Q: What surface does this nanobody cover on its target, an N-acetyltransferase from Paenibacillus?

Target: MFISLQDRLEDPIVQELIEYATLPEQEYVLAALKEYKEQDAMTLYGFEDEEQLVALIGIEKQNQEVQIKHLAVLPENRLKGYGRGIISEMISSVKPEVVTAETDEEAVDFYRNIGFIVYSLGEKYPGVERFRCVFEIEEEE

Starting nanobody: QVQLVETGGGLVQPGGSLRLSCTASGFTFETSDMTWYRQAPGKQRELVAVIRSGGINSNYTDSVRGRFTISRDNTKNMVYLQMNSLKPEDTAVYYCNVPGSSSWGQGTQVTVSS

The two are predicted to dock like this:
């Protein structure tokens, strides 16, 4: 079940999940959660499976464009399609015209394999390349 | 019996590059998150980067973001740290590990000449 986490930002399970999308130290977890608490454009969503929160996605929405800021899946639920699934649920609920993400060489294939178009943002140093991933949604009636 | 073997360290000039490798065994590597830490003389060991299992998350401290890249090869049970634009402040012994493990390897020394 796809749900808003905006009233659960202090729940331990939400803090655990977002840690998988930050450095594993409390200061980085709290800084990320503060953005969702304080910035109106930023919303944190979760996916519950059998009443257990197993994934989250954090987005920033401006007009009809959504940027994915955080994406995390519990360790035991990884590689089972929950990452792709929560992006699909977010698109169905938020109905953006464009979804974007910025990522690195390690994660870029995830976005490419689920249908994002990948653009290089350049390689400042060998092995340090960033990518812009773009998914354009066909307009719904 | 977690075992970690770090290699690839060395002496390098400021602005240079090194690629560190870590061979891991004694646990289920492909489902574990992996970290790089470093410890400069007289300082506490500090987190540098993390790569999560599942291929969708890697994170870095601000001091190395944009210069370092963590990566992994699940078929070889290896984790890597590509280090570019090295600075004297990066001089340290570098360690890989699994979150929650109290077992450490010998580390690999990185020295950036000032």
């Amino acid at each position: 079940m796809f749900i808003s986490l905006q009233d659960r930002l202090e729940d331990p399970i939400v803090q655990e999940l977002i840690e998988y999308a930050t450095l594993p130290e409390q200061e980085y977890v709290l800084a990320a959660l503060k953005e969702y608490k304080e910035q109106d454009a930023m919303t944190l969503y979760g996916f519950e499976d059998e009443e257990q929160l197993v994934a989250l996605i954090g987005i920033e929405k401006q007009n009809q464009e959504v940027q994915i800021k955080h994406l995390a899946v519990l360790p035991e639920n990884r590689l089972k399609g929950y990452g792709r699934g929560i992006i699909s649920e977010m698109i169905s609920s938020v109905k953006p015209e464009v979804v974007t993400a910025e990522t690195d060489e390690e994660a870029v294939d995830f976005y490419r394999n689920i249908g994002f178009i990948v653009y290089s943002l350049g390689e400042k140093y060998p092995g340090v390349e960033r990518f812009r991933c773009v998914f354009e949604i066909e307009e719904e009636e | 019996q977690v075992q970690l073997v770090e290699t690839g360290g060395g002496l390098v000039q400021p602005g240079g590059s090194l690629r560190l490798s870590c061979t891991a065994s004694g646990f289920t590597f492909e489902t574990s998150d992996m970290t790089w830490y470093r410890q400069a003389p007289g300082k506490q060991r500090e987190l540098v980067a993390v790569i999560r299992s599942g291929g969708i998350n890697s994170n870095y401290t601000d001091s190395v973001r944009g210069r370092f890249t963590i990566s992994r090869d699940n078929t070889k049970n290896m984790v890597y740290l590509q280090m570019n634009s090295l600075k004297p402040e990066d001089t340290a012994v570098y360690y890989c590990n699994v979150p929650g493990s109290s077992s450490w390897g010998q580390g690999t020394q990185v020295t950036v000449s000032s």

A: It covers a helix and loop spanning target E19 to E25, patches around L71, R78, E106 and F110, and the loop carrying Y125. Its CDR2 loop makes many of the contacts, joined by CDR1 and framework residues. Numbering is sequential along each chain. All structures and binding effects here are computed, not measured.

Q: Call the best design so far the baseline. In the starting nanobody, D33 forms a salt bridge with target R78, and S58 grazes target D104 and E106. Is D33Q/S58Y a downgrade?

A: Yes, a large predicted downgrade. No reliable binding arrangement emerges. Glutamine cannot keep the salt bridge, but this pair cannot show which mutation is responsible.

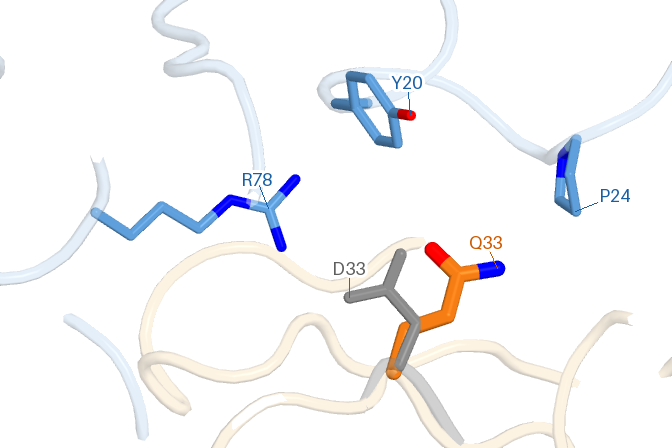
D33Q is laid onto the earlier pose near target Y20, P24 and R78, with the old side chain gray, the new one orange and target residues blue. Only one of the repeated predictions is pictured each time, with dashes for its possible hydrogen bonds; the description keeps to bonds found in a majority of the models.

Q: Binder I56 rests against target L71 and F110, while N57 hydrogen-bonds to the backbone of target Y20 and L71. Does I56M/N57A hurt or help?

A: It hurts predicted binding badly, leaving the placement uncertain. Alanine cannot make those side-chain bonds, and methionine reshapes a hydrophobic contact; either could matter.

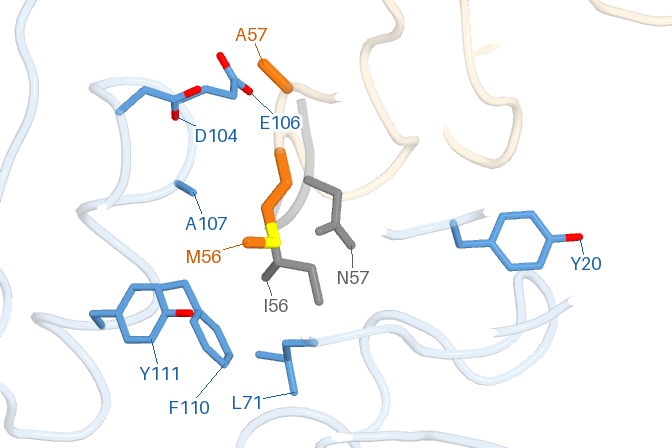
I56M/N57A is laid onto the earlier pose near target Y20, L71 and F110.

Q: G100, in CDR3, has no stable target contact. How does G100R compare with the baseline?

A: It is predicted to bind worse. The arginine only brushes target E19, perhaps adding bulk without a good charge pairing.

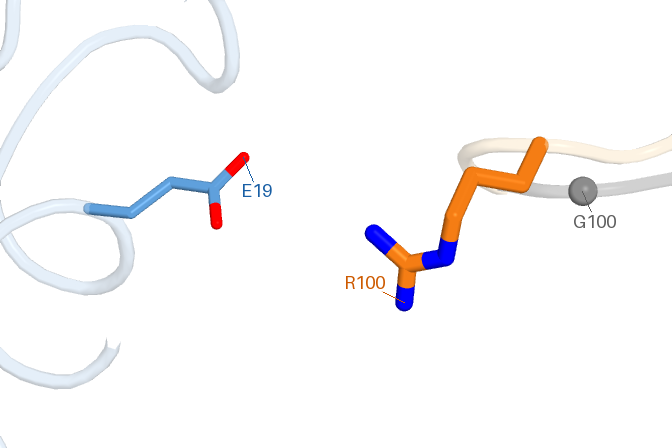
G100R is shown with target E19.

Q: Is S58Y alone, at the binder serine grazing target D104 and E106, a step down?

A: Yes, a steep one in the predictions, with no dependable pose. The ring is probably too large for this spot. This mutation could account for the D33Q/S58Y result, so the effect of D33Q remains unknown.

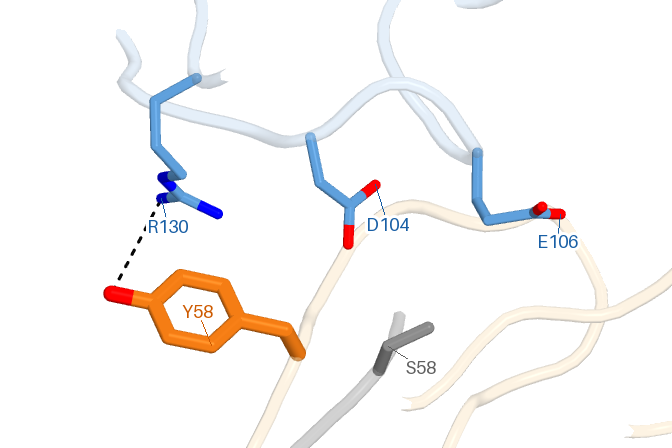
S58Y is shown with target D104, E106 and R130.

Q: S53, in CDR2, hydrogen-bonds to target R78. Does S53R help or hurt?

A: It hurts modelled binding severely. The nanobody finds no convincing position, plausibly because a long, positive side chain now faces another arginine.

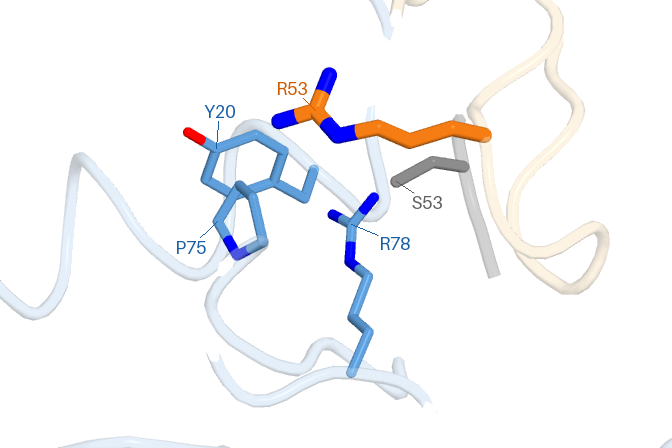
S53R is shown with target Y20, P75 and R78.

Q: In CDR2, G54 lightly touches target L79, and G55 skims target E106, A107 and F110. How does G54E/G55A compare?

A: It is expected to bind far worse, and its pose is unresolved. The loop may need glycine's small size or backbone freedom at one or both positions.

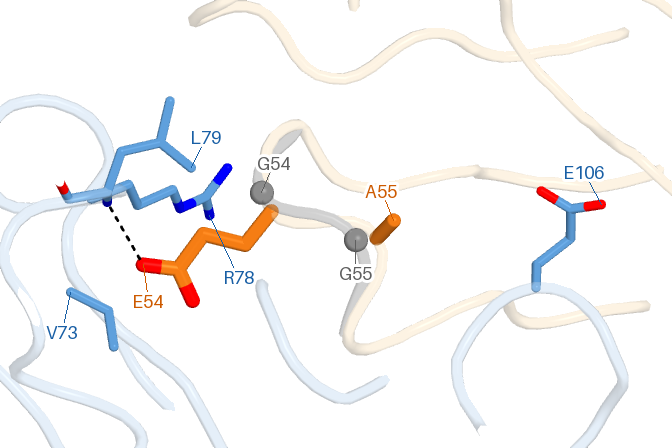
G54E/G55A is shown with target R78, L79 and E106.

Q: Neither P99 nor G100 in CDR3 contacts the target consistently. Is P99V/G100R a downgrade?

A: No, a predicted upgrade, and it becomes the baseline. V99 sits against target P24, and R100 forms a salt bridge with target E19. Since G100R alone fares worse, replacing the rigid proline may let the arginine reach its partner. Valine's own contact may also contribute.

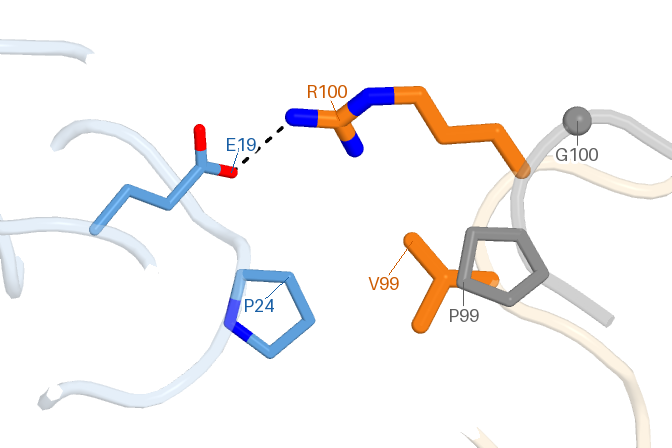
P99V/G100R is shown with target E19 and P24.

Q: With binder V99 now against target P24, does V99H hurt or help?

A: It hurts, by prediction. Histidine still meets P24, but a compact hydrophobic side chain probably suits the proline ring better than a larger, more polar one.

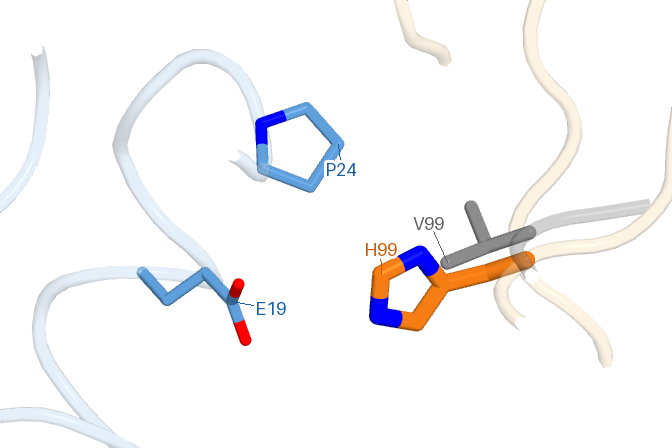
V99H is shown with target E19 and P24.

Q: E30, in CDR1, makes no lasting target contact. How does the nanobody fare after E30S?

A: It is predicted to bind better, and E30S joins the baseline. Serine makes no lasting contact either, so contacts do not explain the gain. Removing a negative charge might ease long-range repulsion from this acidic target.

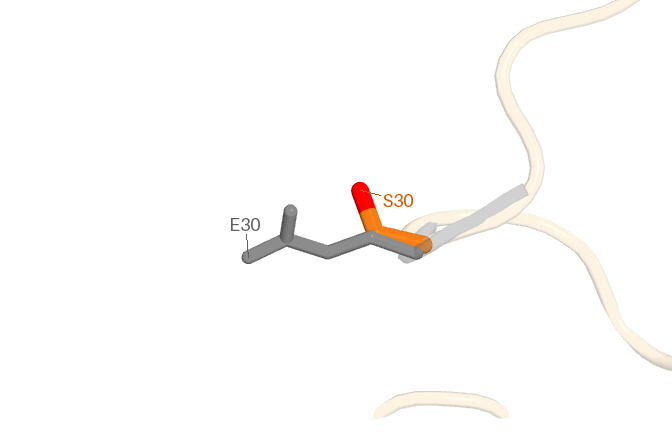
E30S is shown with no target residue close enough to draw.

Q: Its neighbor T31 also lacks a stable target contact. Should T31S count as a downgrade?

A: No, essentially a lateral move in the predictions, so T31 stays. Serine likewise has no regular partner, and the lost methyl group seems unimportant.

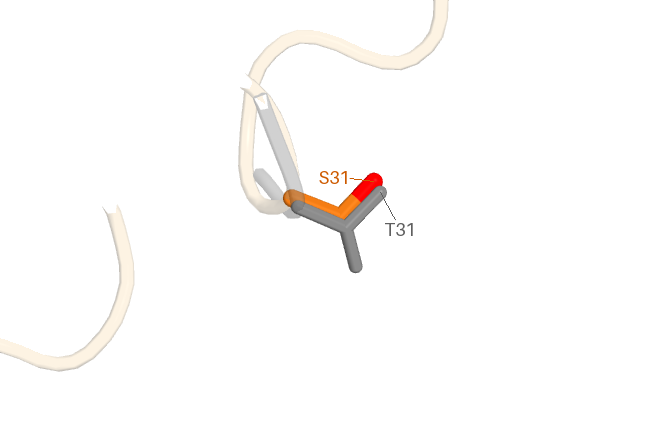
T31S is shown with no target residue within drawing range.

Q: Binder R100 forms a salt bridge with target E19. Does R100K help or hurt?

A: Neither: predicted binding is about the same, and R100 stays. Lysine keeps the bridge, and binder S53 gains a backbone hydrogen bond to target R78. Positive charge appears to matter more here than arginine's shape.

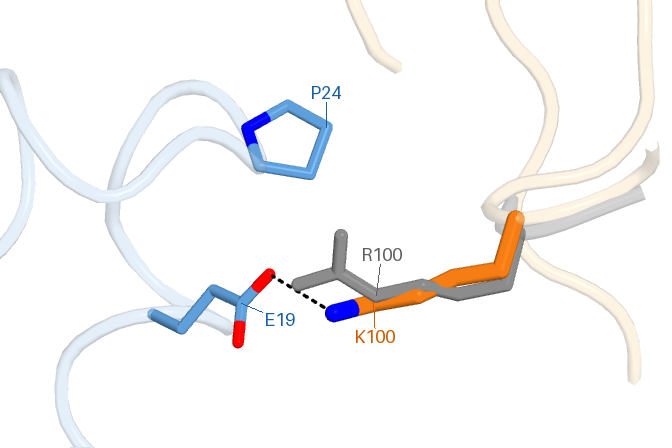
R100K is shown with target E19 and P24.

Q: Binder S53 still hydrogen-bonds to target R78. How does S53R compare on the present baseline?

A: It is again predicted to bind far worse, though now with a pose in which R53 makes a backbone hydrogen bond to R78. Binder I56 gains contacts with target T103 and Y111, and S58 with target D104. However, binder N57 and N59 lose their bonds to the backbone of target L71 and A21, and T61 leaves target L23. Accommodating arginine seems to displace CDR2.

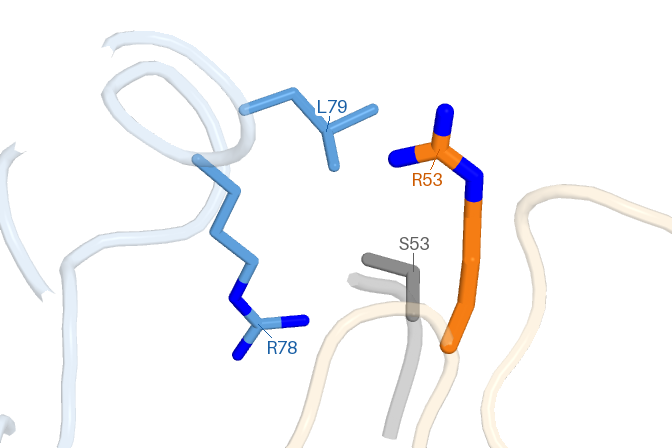
S53R is shown with target R78 and L79.

Q: Binder N57 lies against target A21 and hydrogen-bonds to the backbone of target L71. Is N57G a step backward?

A: Yes, a large one as computed. Glycine only grazes target A107, binder I56 loses target L71 and F110, and binder R52 comes close to the similarly charged target R78. The asparagine probably holds its neighbors in place.

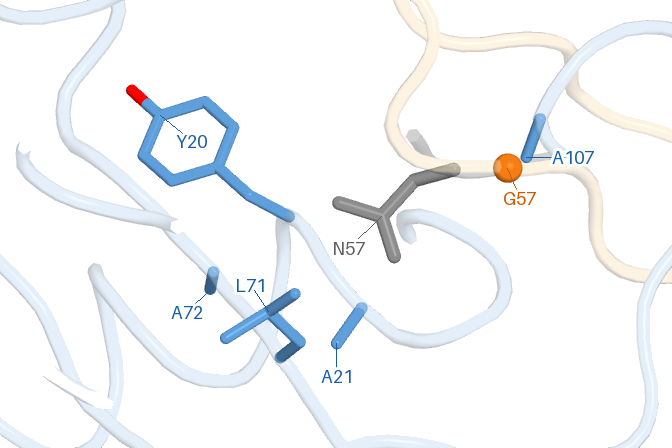
N57G is shown with target A21, L71 and A107.

Q: Binder S58 makes only glancing contact with target D104 and E106. Does S58T hurt or help?

A: It helps predicted binding and is carried forward. T58 hydrogen-bonds to D104 and nestles against E106, while binder N59 gains a bond to the backbone of target T22. Threonine's extra methyl may fill a small gap and orient the hydroxyl, where tyrosine seems too bulky.

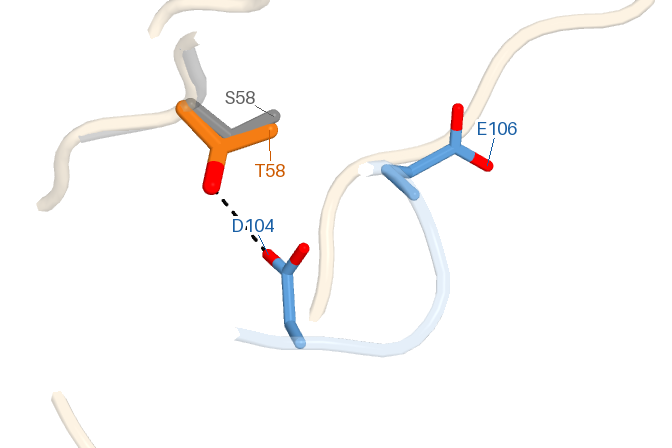
S58T is shown with target D104 and E106.

Q: Binder R52 hydrogen-bonds to the backbone of target E19 and T22 and leans on Y20; binder I56 contacts target L71 and F110. How does R52K/I56K compare?

A: It is expected to bind far worse, with no trustworthy pose. Lysine lacks arginine's broad hydrogen-bonding head, and at position 56 it would put charge against hydrophobic residues. Either change could be responsible.

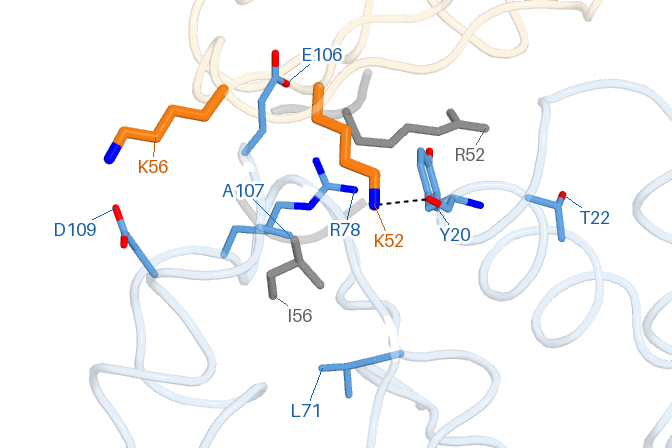
R52K/I56K is shown with target Y20, T22, L71 and F110.

Q: Which design is best overall?

A: The one carrying E30S/S58T/P99V/G100R. It is predicted to bind far better than the start, with a confidently modelled interface.

Its sequence: QVQLVETGGGLVQPGGSLRLSCTASGFTFSTSDMTWYRQAPGKQRELVAVIRSGGINTNYTDSVRGRFTISRDNTKNMVYLQMNSLKPEDTAVYYCNVVRSSSWGQGTQVTVSS

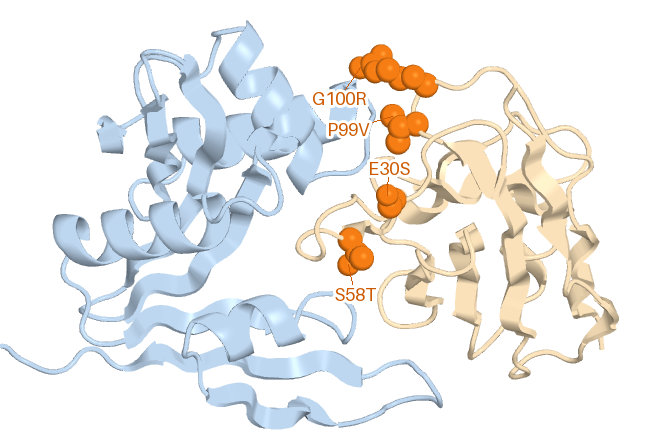
The final complex shows the target in pale blue and the binder in pale orange, with side chains that differ from the start as orange spheres.

Q: What does this target want from a binder?

A: The predictions favor a largely preserved CDR2: R52 and N57 bonding to target backbone, small polar S53 facing target R78, hydrophobic I56 against target L71 and F110, and threonine at 58 beside target D104 and E106. Around it, binder D33 pairs with target R78, L47 and V50 cover target L23 and P24, and N84 and S85 meet target Y125, though no design isolates their contributions.

In CDR3, they favor a compact hydrophobic residue at 99 against target P24, together with arginine or lysine at 100 for target E19. In CDR1, serine is preferred to glutamate at 30.

They disfavor arginine at binder position 53, glycine at 57, tyrosine at 58, histidine at 99, and arginine at 100 while P99 remains. Replacements of R52, G54, G55 and I56 also fare poorly, but that evidence comes only from paired mutations.